User: The target is Ribonuclease P/MRP protein subunit POP5, from Eucarida.

Target sequence: MVRVKRRYLVAEVVPENPQKFKFHNKGLFEAVKSSVRQLHGDFGEAAVSNGMQVKYLNPETHLAFVRVLRGPHQLAASALSVISSIDGQPATLRMLYPAATIRHALLFVKKHHEEKLRELEASLKSPQEKDAWTSRKQQLTSSQSPSSPSS

Starting minibinder: SEEEGRRAVRRMLLRMLLKPLRQFQAIMTLVMDEMEEDPNMSEDDKRFFTAKANMLDSDIRNVEAALAQQ

Folding the sequences together gives this model.
Amino acid sequence: MVRVKRRYLVAEVVPENPQKFKFHNKGLFEAVKSSVRQLHGDFGEAAVSNGMQVKYLNPETHLAFVRVLRGPHQLAASALSVISSIDGQPATLRMLYPAATIRHALLFVKKHHEEKLRELEASLKSPQEKDAWTSRKQQLTSSQSPSSPSS
Amino acid sequence: SEEEGRRAVRRMLLRMLLKPLRQFQAIMTLVMDEMEEDPNMSEDDKRFFTAKANMLDSDIRNVEAALAQQ
Repeated sequence: MVRVKRRYLVAEVVPENPQKFKFHNKGLFEAVKSSVRQLHGDFGEAAVSNGMQVKYLNPETHLAFVRVLRGPHQLAASALSVISSIDGQPATLRMLYPAATIRHALLFVKKHHEEKLRELEASLKSPQEKDAWTSRKQQLTSSQSPSSPSS
Repeated sequence: SEEEGRRAVRRMLLRMLLKPLRQFQAIMTLVMDEMEEDPNMSEDDKRFFTAKANMLDSDIRNVEAALAQQ
């Protein structure tokens, strides 16, 4: 068992202007700290800052990951809703999942991606698109050997 | 042309697959970092996460290689 208990927040970053938004981990970290200070004061900010890690999972999908100690994680979670800018750029956050373990965070991200893939599959319009999708999906499963010839 | 249309559909679908895979890869990196920080992590857990990371890396490489051929 891990001696230090942590919690993991998976959130979506929603920039006002996604095309110009700069996804820098330090900026997001400072935005979370600032929002906690705003809502819960200097004590709250100090409590979350000890051991907090913030990282964008993928700039293209706008998902972010916040690791924080158990206890202070509630301050961070509540404060995400008051963020209105990151690095001076207008943006908001939506908390998607507060995970108790890193394994739960992994499973949520996996489920989230599977749901997005199902939505994408459902939006396919032509038989040509559906055939290509089915073929590629089968190629990525463990039930199929890699079949592409080298050439 | 029909072949150009089929290539465009394949490119679109490959890009649609790649985005979620890269998100999943990012979270797997965080999981691997957690394993290194936990001295009590079981060997079974290490094998489980390592196997998942390897499968994911292979899937991403396959999709990237397929895109390069378009």

Model: All the structures and binding outcomes here are predictions from modeled complexes of target and binder, not measurements.

User: The first round is D38W, at a binder loop residue with no steady target contact. Is the binder weaker or stronger?

Model: Weaker, by prediction, so the starting design remains the current lead. The mutant cannot be placed on the target with confidence, which leaves no contacts to explain the loss.

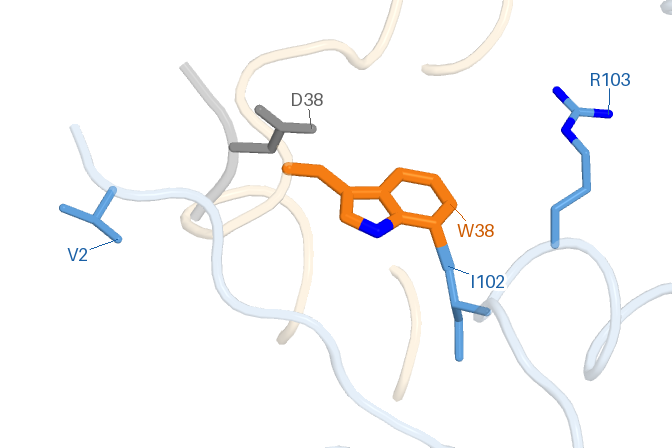
D38W near target Val2, Ile102 and Arg103, with the old side chain gray, the new one orange and target residues blue. The close-ups each come from a single predicted structure, whose polar contacts are dashed; the discussion ignores those that don't recur across predictions.

User: Gln23, in the binder's first helix, rests against target Asn58 and Thr61 and hydrogen-bonds to His113. Does Q23L make a better binder?

Model: No, it is predicted to be about the same, and is not kept. Leucine lies against target Leu57, Asn58, Val109 and His113, so nonpolar contact may offset the lost hydrogen bond.

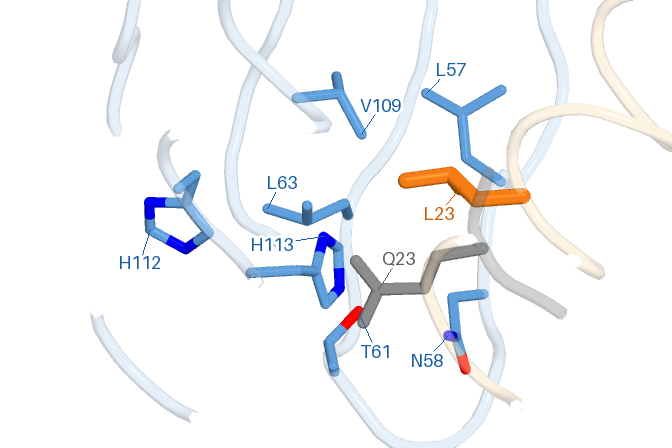
Q23L with target Leu57, Asn58, Thr61, Val109 and His113.

User: Binder Arg22 has no lasting contact with the target. Does R22G raise, lower or preserve binding?

Model: It lowers predicted binding, and no reliable binding mode emerges. Glycine's flexibility may destabilize the first helix, which carries most of the interface.

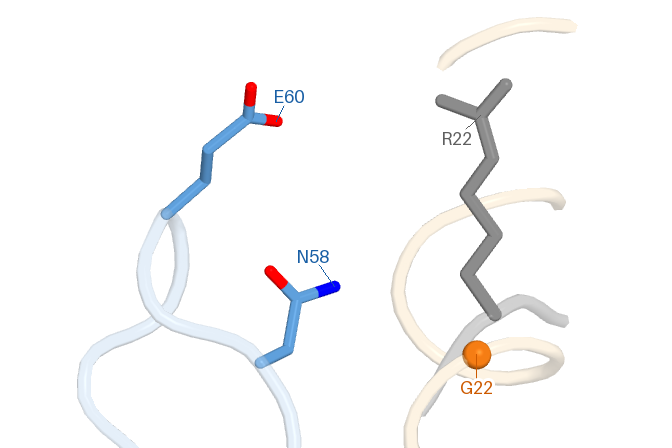
R22G near target Asn58 and Glu60.

User: Next come V9R and Q23D together. Val9 makes no steady contact, while Gln23 meets target Asn58, Thr61 and His113. Weaker or stronger?

Model: Much stronger in the prediction, and this becomes the current lead. Binder Arg9 forms a salt bridge with target Glu129, though it also sits near the like-charged Lys125. Binder Asp23 hydrogen-bonds to target Tyr56, Asn58, Thr61 and His113, a cluster of donors that plausibly suits a short carboxylate. This round cannot divide the credit between the mutations.

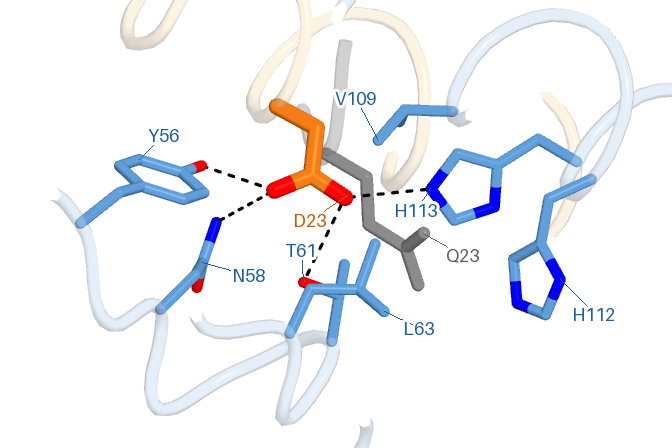
Q23D with target Tyr56, Asn58, Thr61 and His113.

User: Binder Leu30 sits against target Tyr56 and Ile102. Does L30V improve the binder?

Model: No, the prediction is worse. Valine keeps both partners and adds target Lys55, so the contacts do not readily explain it. Its branching near the backbone may suit the helix less well.

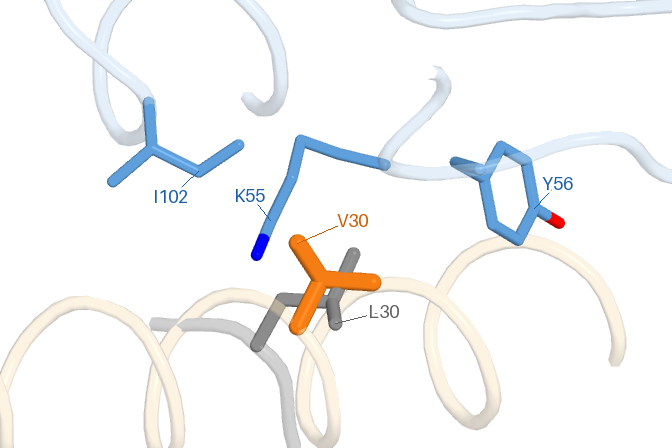
L30V with target Lys55, Tyr56 and Ile102.

User: Binder Ile27 nestles among target Tyr56, Phe65, Leu106 and Val109. Does I27V raise, lower or preserve binding?

Model: It lowers predicted binding sharply. Valine reaches only Phe65 and Leu106, and binder Asp23 loses its hydrogen bond to target Tyr56. This hydrophobic pocket seems sensitive to the loss of even one carbon.

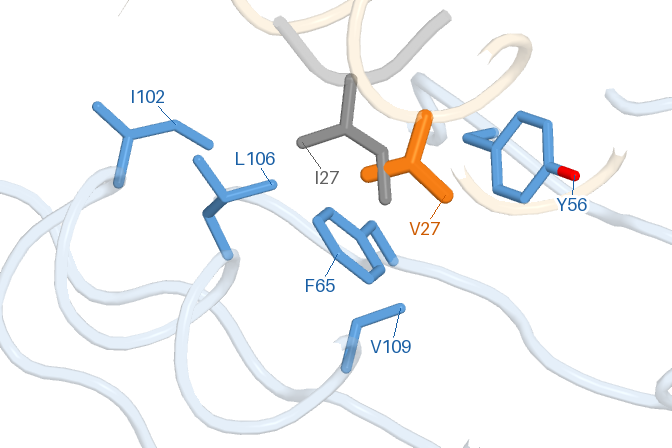
I27V with target Tyr56, Phe65, Leu106 and Val109.

User: Leu17, in the binder's first helix, touches target Trp133, Lys137 and Thr141. Weaker or stronger with L17K?

Model: Far weaker, as modeled. The binder shifts, with Lys17 touching target Leu117 and pairing with Glu121, while binder Arg9 loses its salt bridge. A charge probably fits poorly against the Trp133 ring, and the new pairing does not compensate.

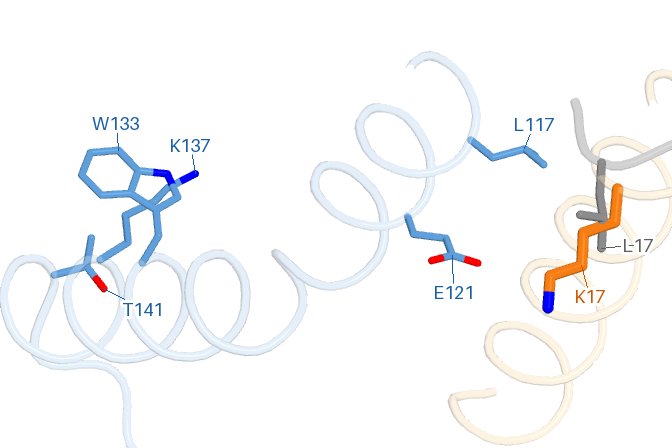
L17K with target Leu117, Glu121, Trp133, Lys137 and Thr141.

User: Binder Phe24 lies on a target helix, at Val109, Lys110 and His113. Is F24L an improvement?

Model: Yes, it is predicted to bind better and joins the current lead. Leucine keeps Val109 and Lys110 but leaves His113. Binder Asp23 now presses against that histidine and gains a hydrogen bond from its own backbone to target Tyr56. The smaller side chain may let its neighbor settle in.

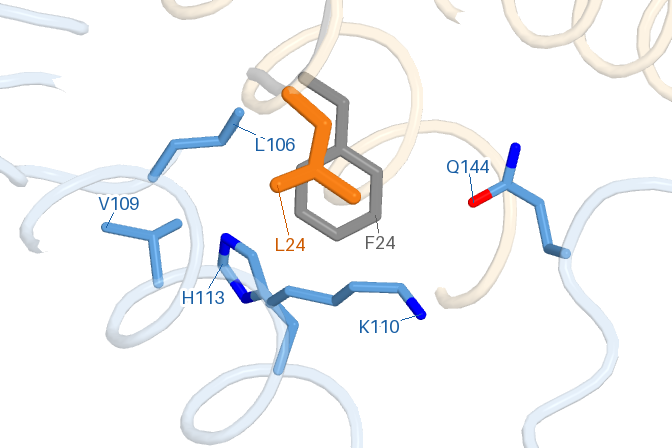
F24L with target Val109, Lys110 and His113.

User: Binder Val31 contacts target Ile102 and Leu106, and the binder's loop residue Asn40 has no steady partner. What do V31G and N40G together do to binding?

Model: They lower it in the prediction. Gly31 only grazes Ile102, and Gly40 just brushes target Arg3. Lost hydrophobic contact at position 31 is a likely cause, though either glycine could contribute.

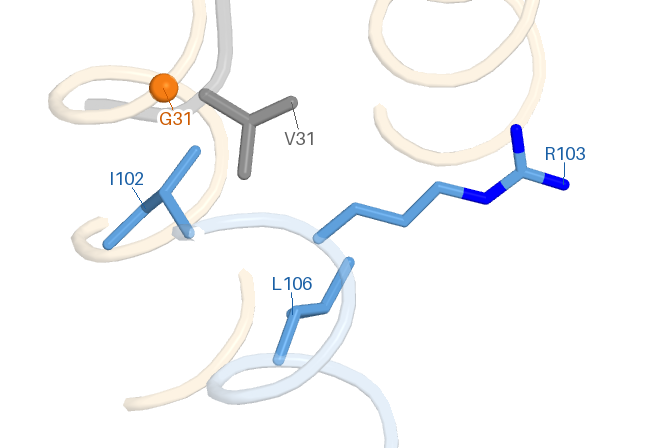
V31G with target Ile102, Arg103 and Leu106.

User: And V31A alone, replacing that same valine against Ile102 and Leu106? Weaker or stronger?

Model: Weaker, by prediction. Alanine holds target Ile102 but misses Leu106. Since alanine favors helices, the loss points to side-chain size: valine appears large enough to bridge both residues.

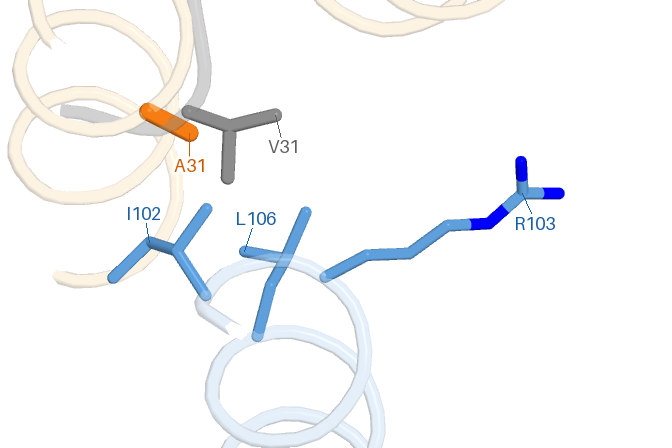
V31A with target Ile102, Arg103 and Leu106.

User: Binder Arg6 just skims target Glu129, and Asn40 has no steady contact. Do R6A and N40A make a better binder?

Model: No, the pair is predicted to make no real difference and is set aside. Neither alanine engages the target, and the original side chains seem to contribute little.

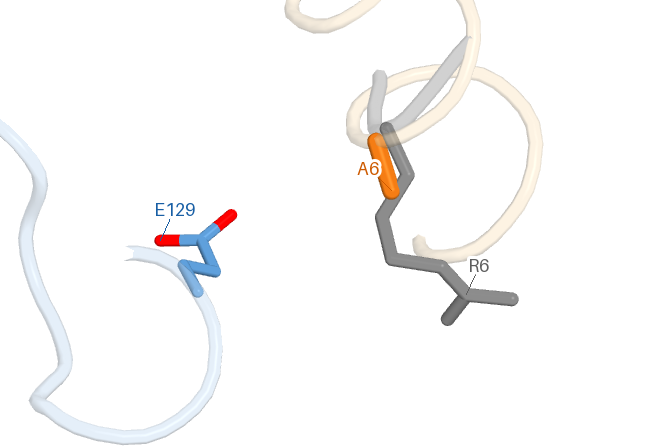
R6A near target Glu129.

User: Binder Leu17 still rests on target Trp133, Lys137 and Thr141. Does L17Y raise, lower or preserve binding?

Model: It preserves predicted binding, so leucine stays. Tyrosine keeps Trp133 and Lys137 and reaches target Leu117 and Leu140. Given the lysine result, this site seems to accept different bulky, uncharged side chains.

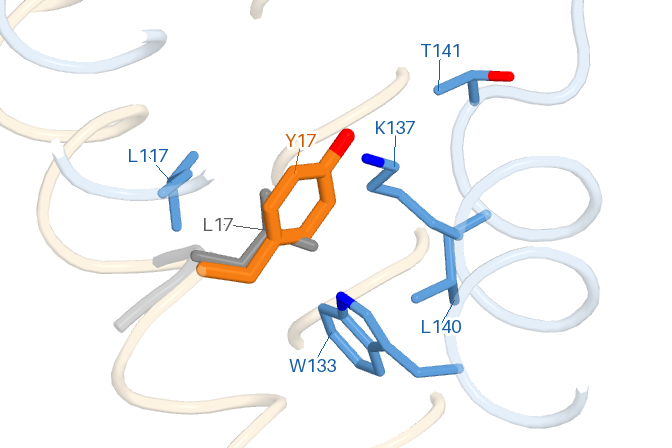
L17Y with target Leu117, Trp133, Lys137 and Leu140.

User: Binder Arg9 pairs with target Glu129. Asp59, in the binder's second helix, touches target Thr141 and hydrogen-bonds to Ser143. Weaker or stronger with R9K and D59H?

Model: Neither, by prediction, and the current lead stands. Lys9 retains the salt bridge, while His59 stays against Thr141 and hydrogen-bonds to its backbone. Each appears to take over the old residue's job, although they are only assessed together.

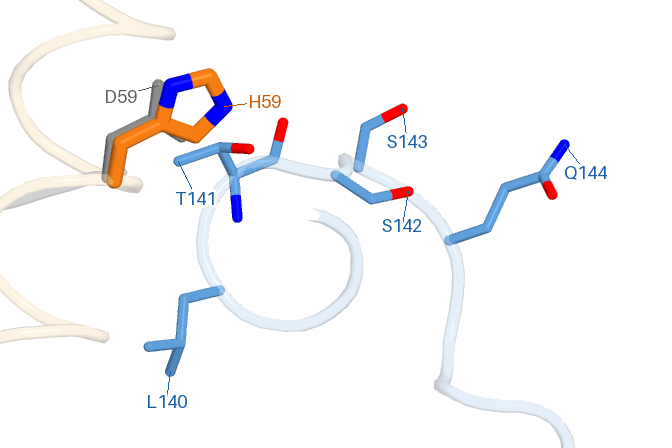
D59H with target Thr141 and Ser143.

User: Does D59Y, replacing the same aspartate beside target Thr141 and Ser143, improve the binder?

Model: No, it is predicted to be worse. Tyrosine scarcely reaches target Gln139, and binder Asn62 and Ala66 lose hold of target Leu140. Unlike histidine, it may be too large to hydrogen-bond close to this loop.

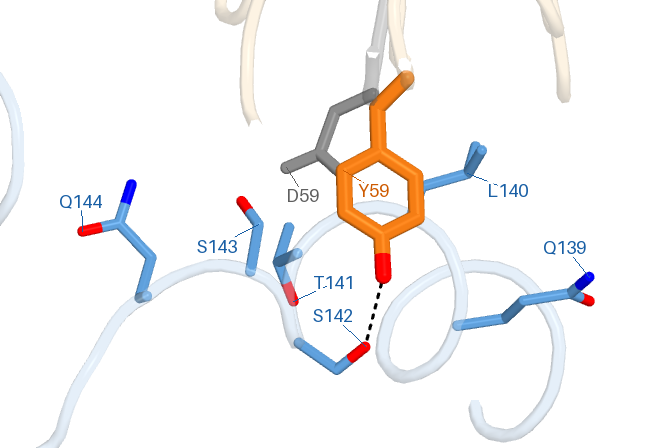
D59Y with target Gln139, Leu140, Thr141 and Ser143.

User: Binder Ile27 contacts target Tyr56, Phe65, Leu106 and Val109. Does I27A raise, lower or preserve binding?

Model: It lowers predicted binding greatly. Alanine makes only glancing contact with target Leu57 and Leu106, and binder Ala26 and Leu30 come away from Tyr56. As with valine, the pocket is probably underfilled.

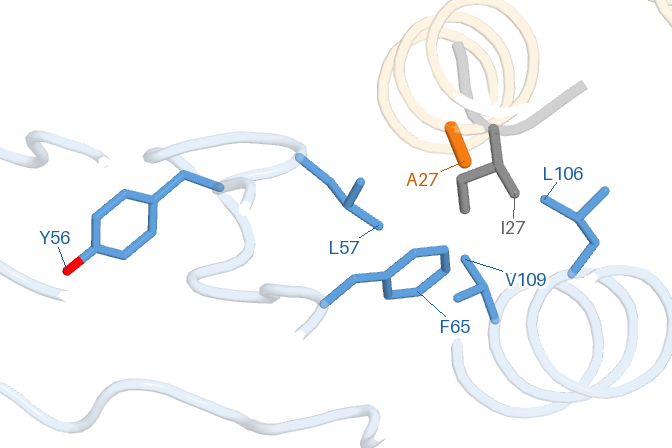
I27A with target Tyr56, Leu57, Phe65, Leu106 and Val109.

User: Lys52, in the binder's second helix, has no steady target contact. Is the binder weaker or stronger with K52Y?

Model: Stronger in the prediction, and the mutation enters the current lead. Tyrosine lies against target Leu106 and Lys110. Its ring likely extends the nonpolar interface, and removing a positive charge near Lys110 may also help.

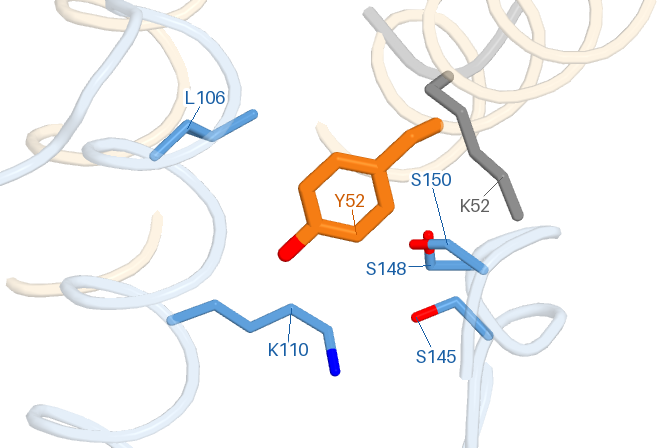
K52Y with target Leu106 and Lys110.

User: Binder Glu34 now touches target Thr101 and Ile102, hydrogen-bonds to the backbone of Ile102 and Arg103, and forms a salt bridge with Arg103. Does E34L make a better binder?

Model: No, a far worse one, as predicted. Leucine contacts target Tyr8 and Ile102 but can make none of those polar bonds. These residues begin a target helix, where free backbone NH groups and a nearby arginine probably favor a carboxylate.

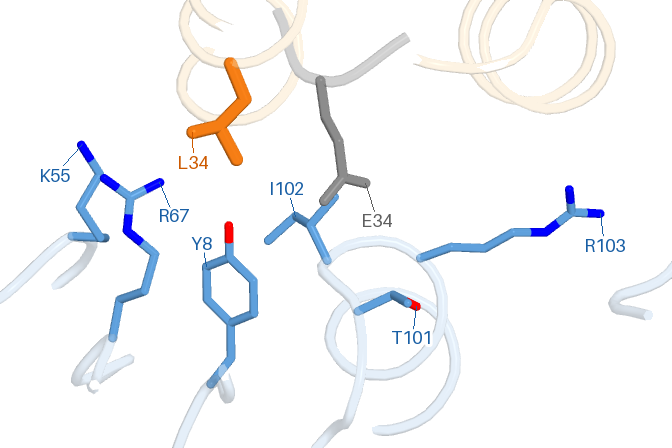
E34L with target Tyr8, Thr101, Ile102 and Arg103.

User: Binder Asn40 now lightly brushes target Arg3. Does N40L raise, lower or preserve binding?

Model: It preserves predicted binding and is not adopted. Leucine finds no steady partner, consistent with this loop position lying at the margin of the interface.

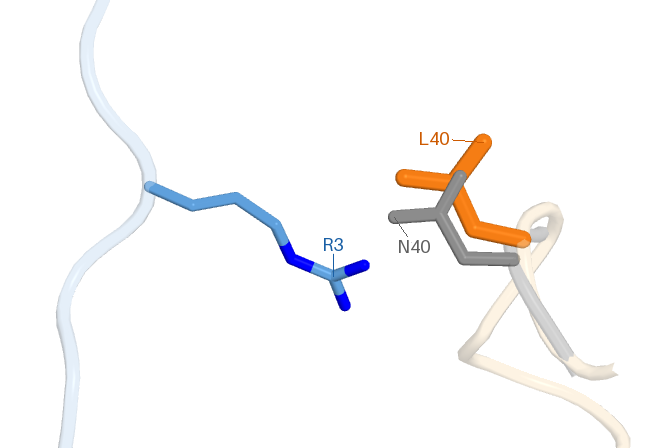
N40L near target Arg3.

User: Binder Asp23 hydrogen-bonds to target Tyr56, Asn58, Thr61 and His113. Weaker or stronger with D23L?

Model: Much weaker, by prediction. Leucine contacts target Leu57, Val109 and His113, but the hydrogen bonds are gone. Leucine roughly matches glutamine in the starting design yet falls far short of aspartate here, suggesting that Q23D supplies much of the gain it shares with V9R.

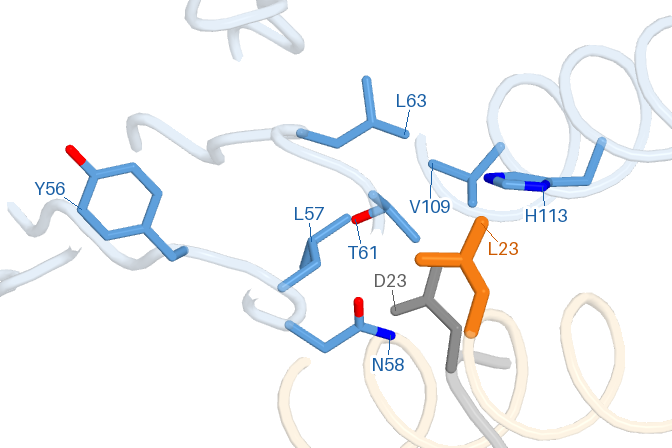
D23L with target Tyr56, Leu57, Asn58, Thr61, Val109 and His113.

User: Which design is best overall?

Model: The current lead, carrying V9R, Q23D, F24L and K52Y. It is predicted to bind far better than the start, with a confidently modeled interface.

Final sequence: SEEEGRRARRRMLLRMLLKPLRDLQAIMTLVMDEMEEDPNMSEDDKRFFTAYANMLDSDIRNVEAALAQQ

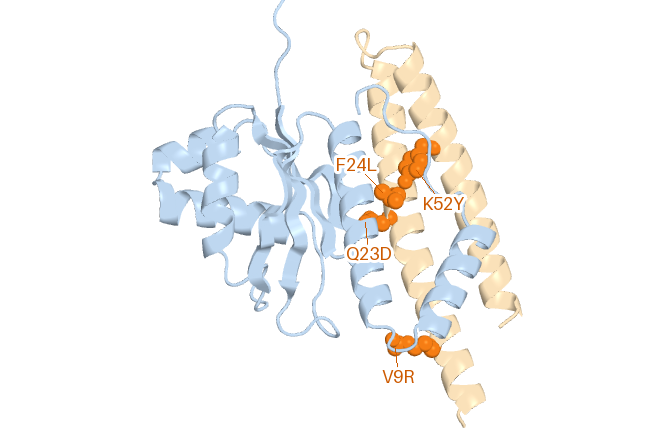
The final complex, with the target pale blue, the binder pale orange and side chains that differ from the start as orange spheres.

User: What does this target want from a binder?

Model: The predictions favor a well-filled hydrophobic center flanked by two acidic anchors. Binder Ile27 fills the pocket formed by target Tyr56, Phe65, Leu106 and Val109, supported by binder Leu30 and Val31. On one side, binder Asp23 bonds to target Tyr56, Asn58, Thr61 and His113. On the other, binder Glu34 meets the target backbone at Ile102 and Arg103 and pairs with that arginine.

Around this center, they favor leucine over phenylalanine at binder position 24, tyrosine at 52 against target Leu106 and Lys110, and a bulky, uncharged residue at 17 against target Trp133. A compact hydrogen-bonding residue suits binder position 59. A positive charge at 9 pairs with target Glu129, though its separate value is untested, while binder positions 6 and 40 look tolerant.

They disfavor smaller side chains at binder positions 27, 30 and 31, leucine in place of either acidic anchor, lysine at 17 and tyrosine at 59. Glycine at 22 and tryptophan at 38 also fare worse, so a residue without steady target contacts is not automatically free to change.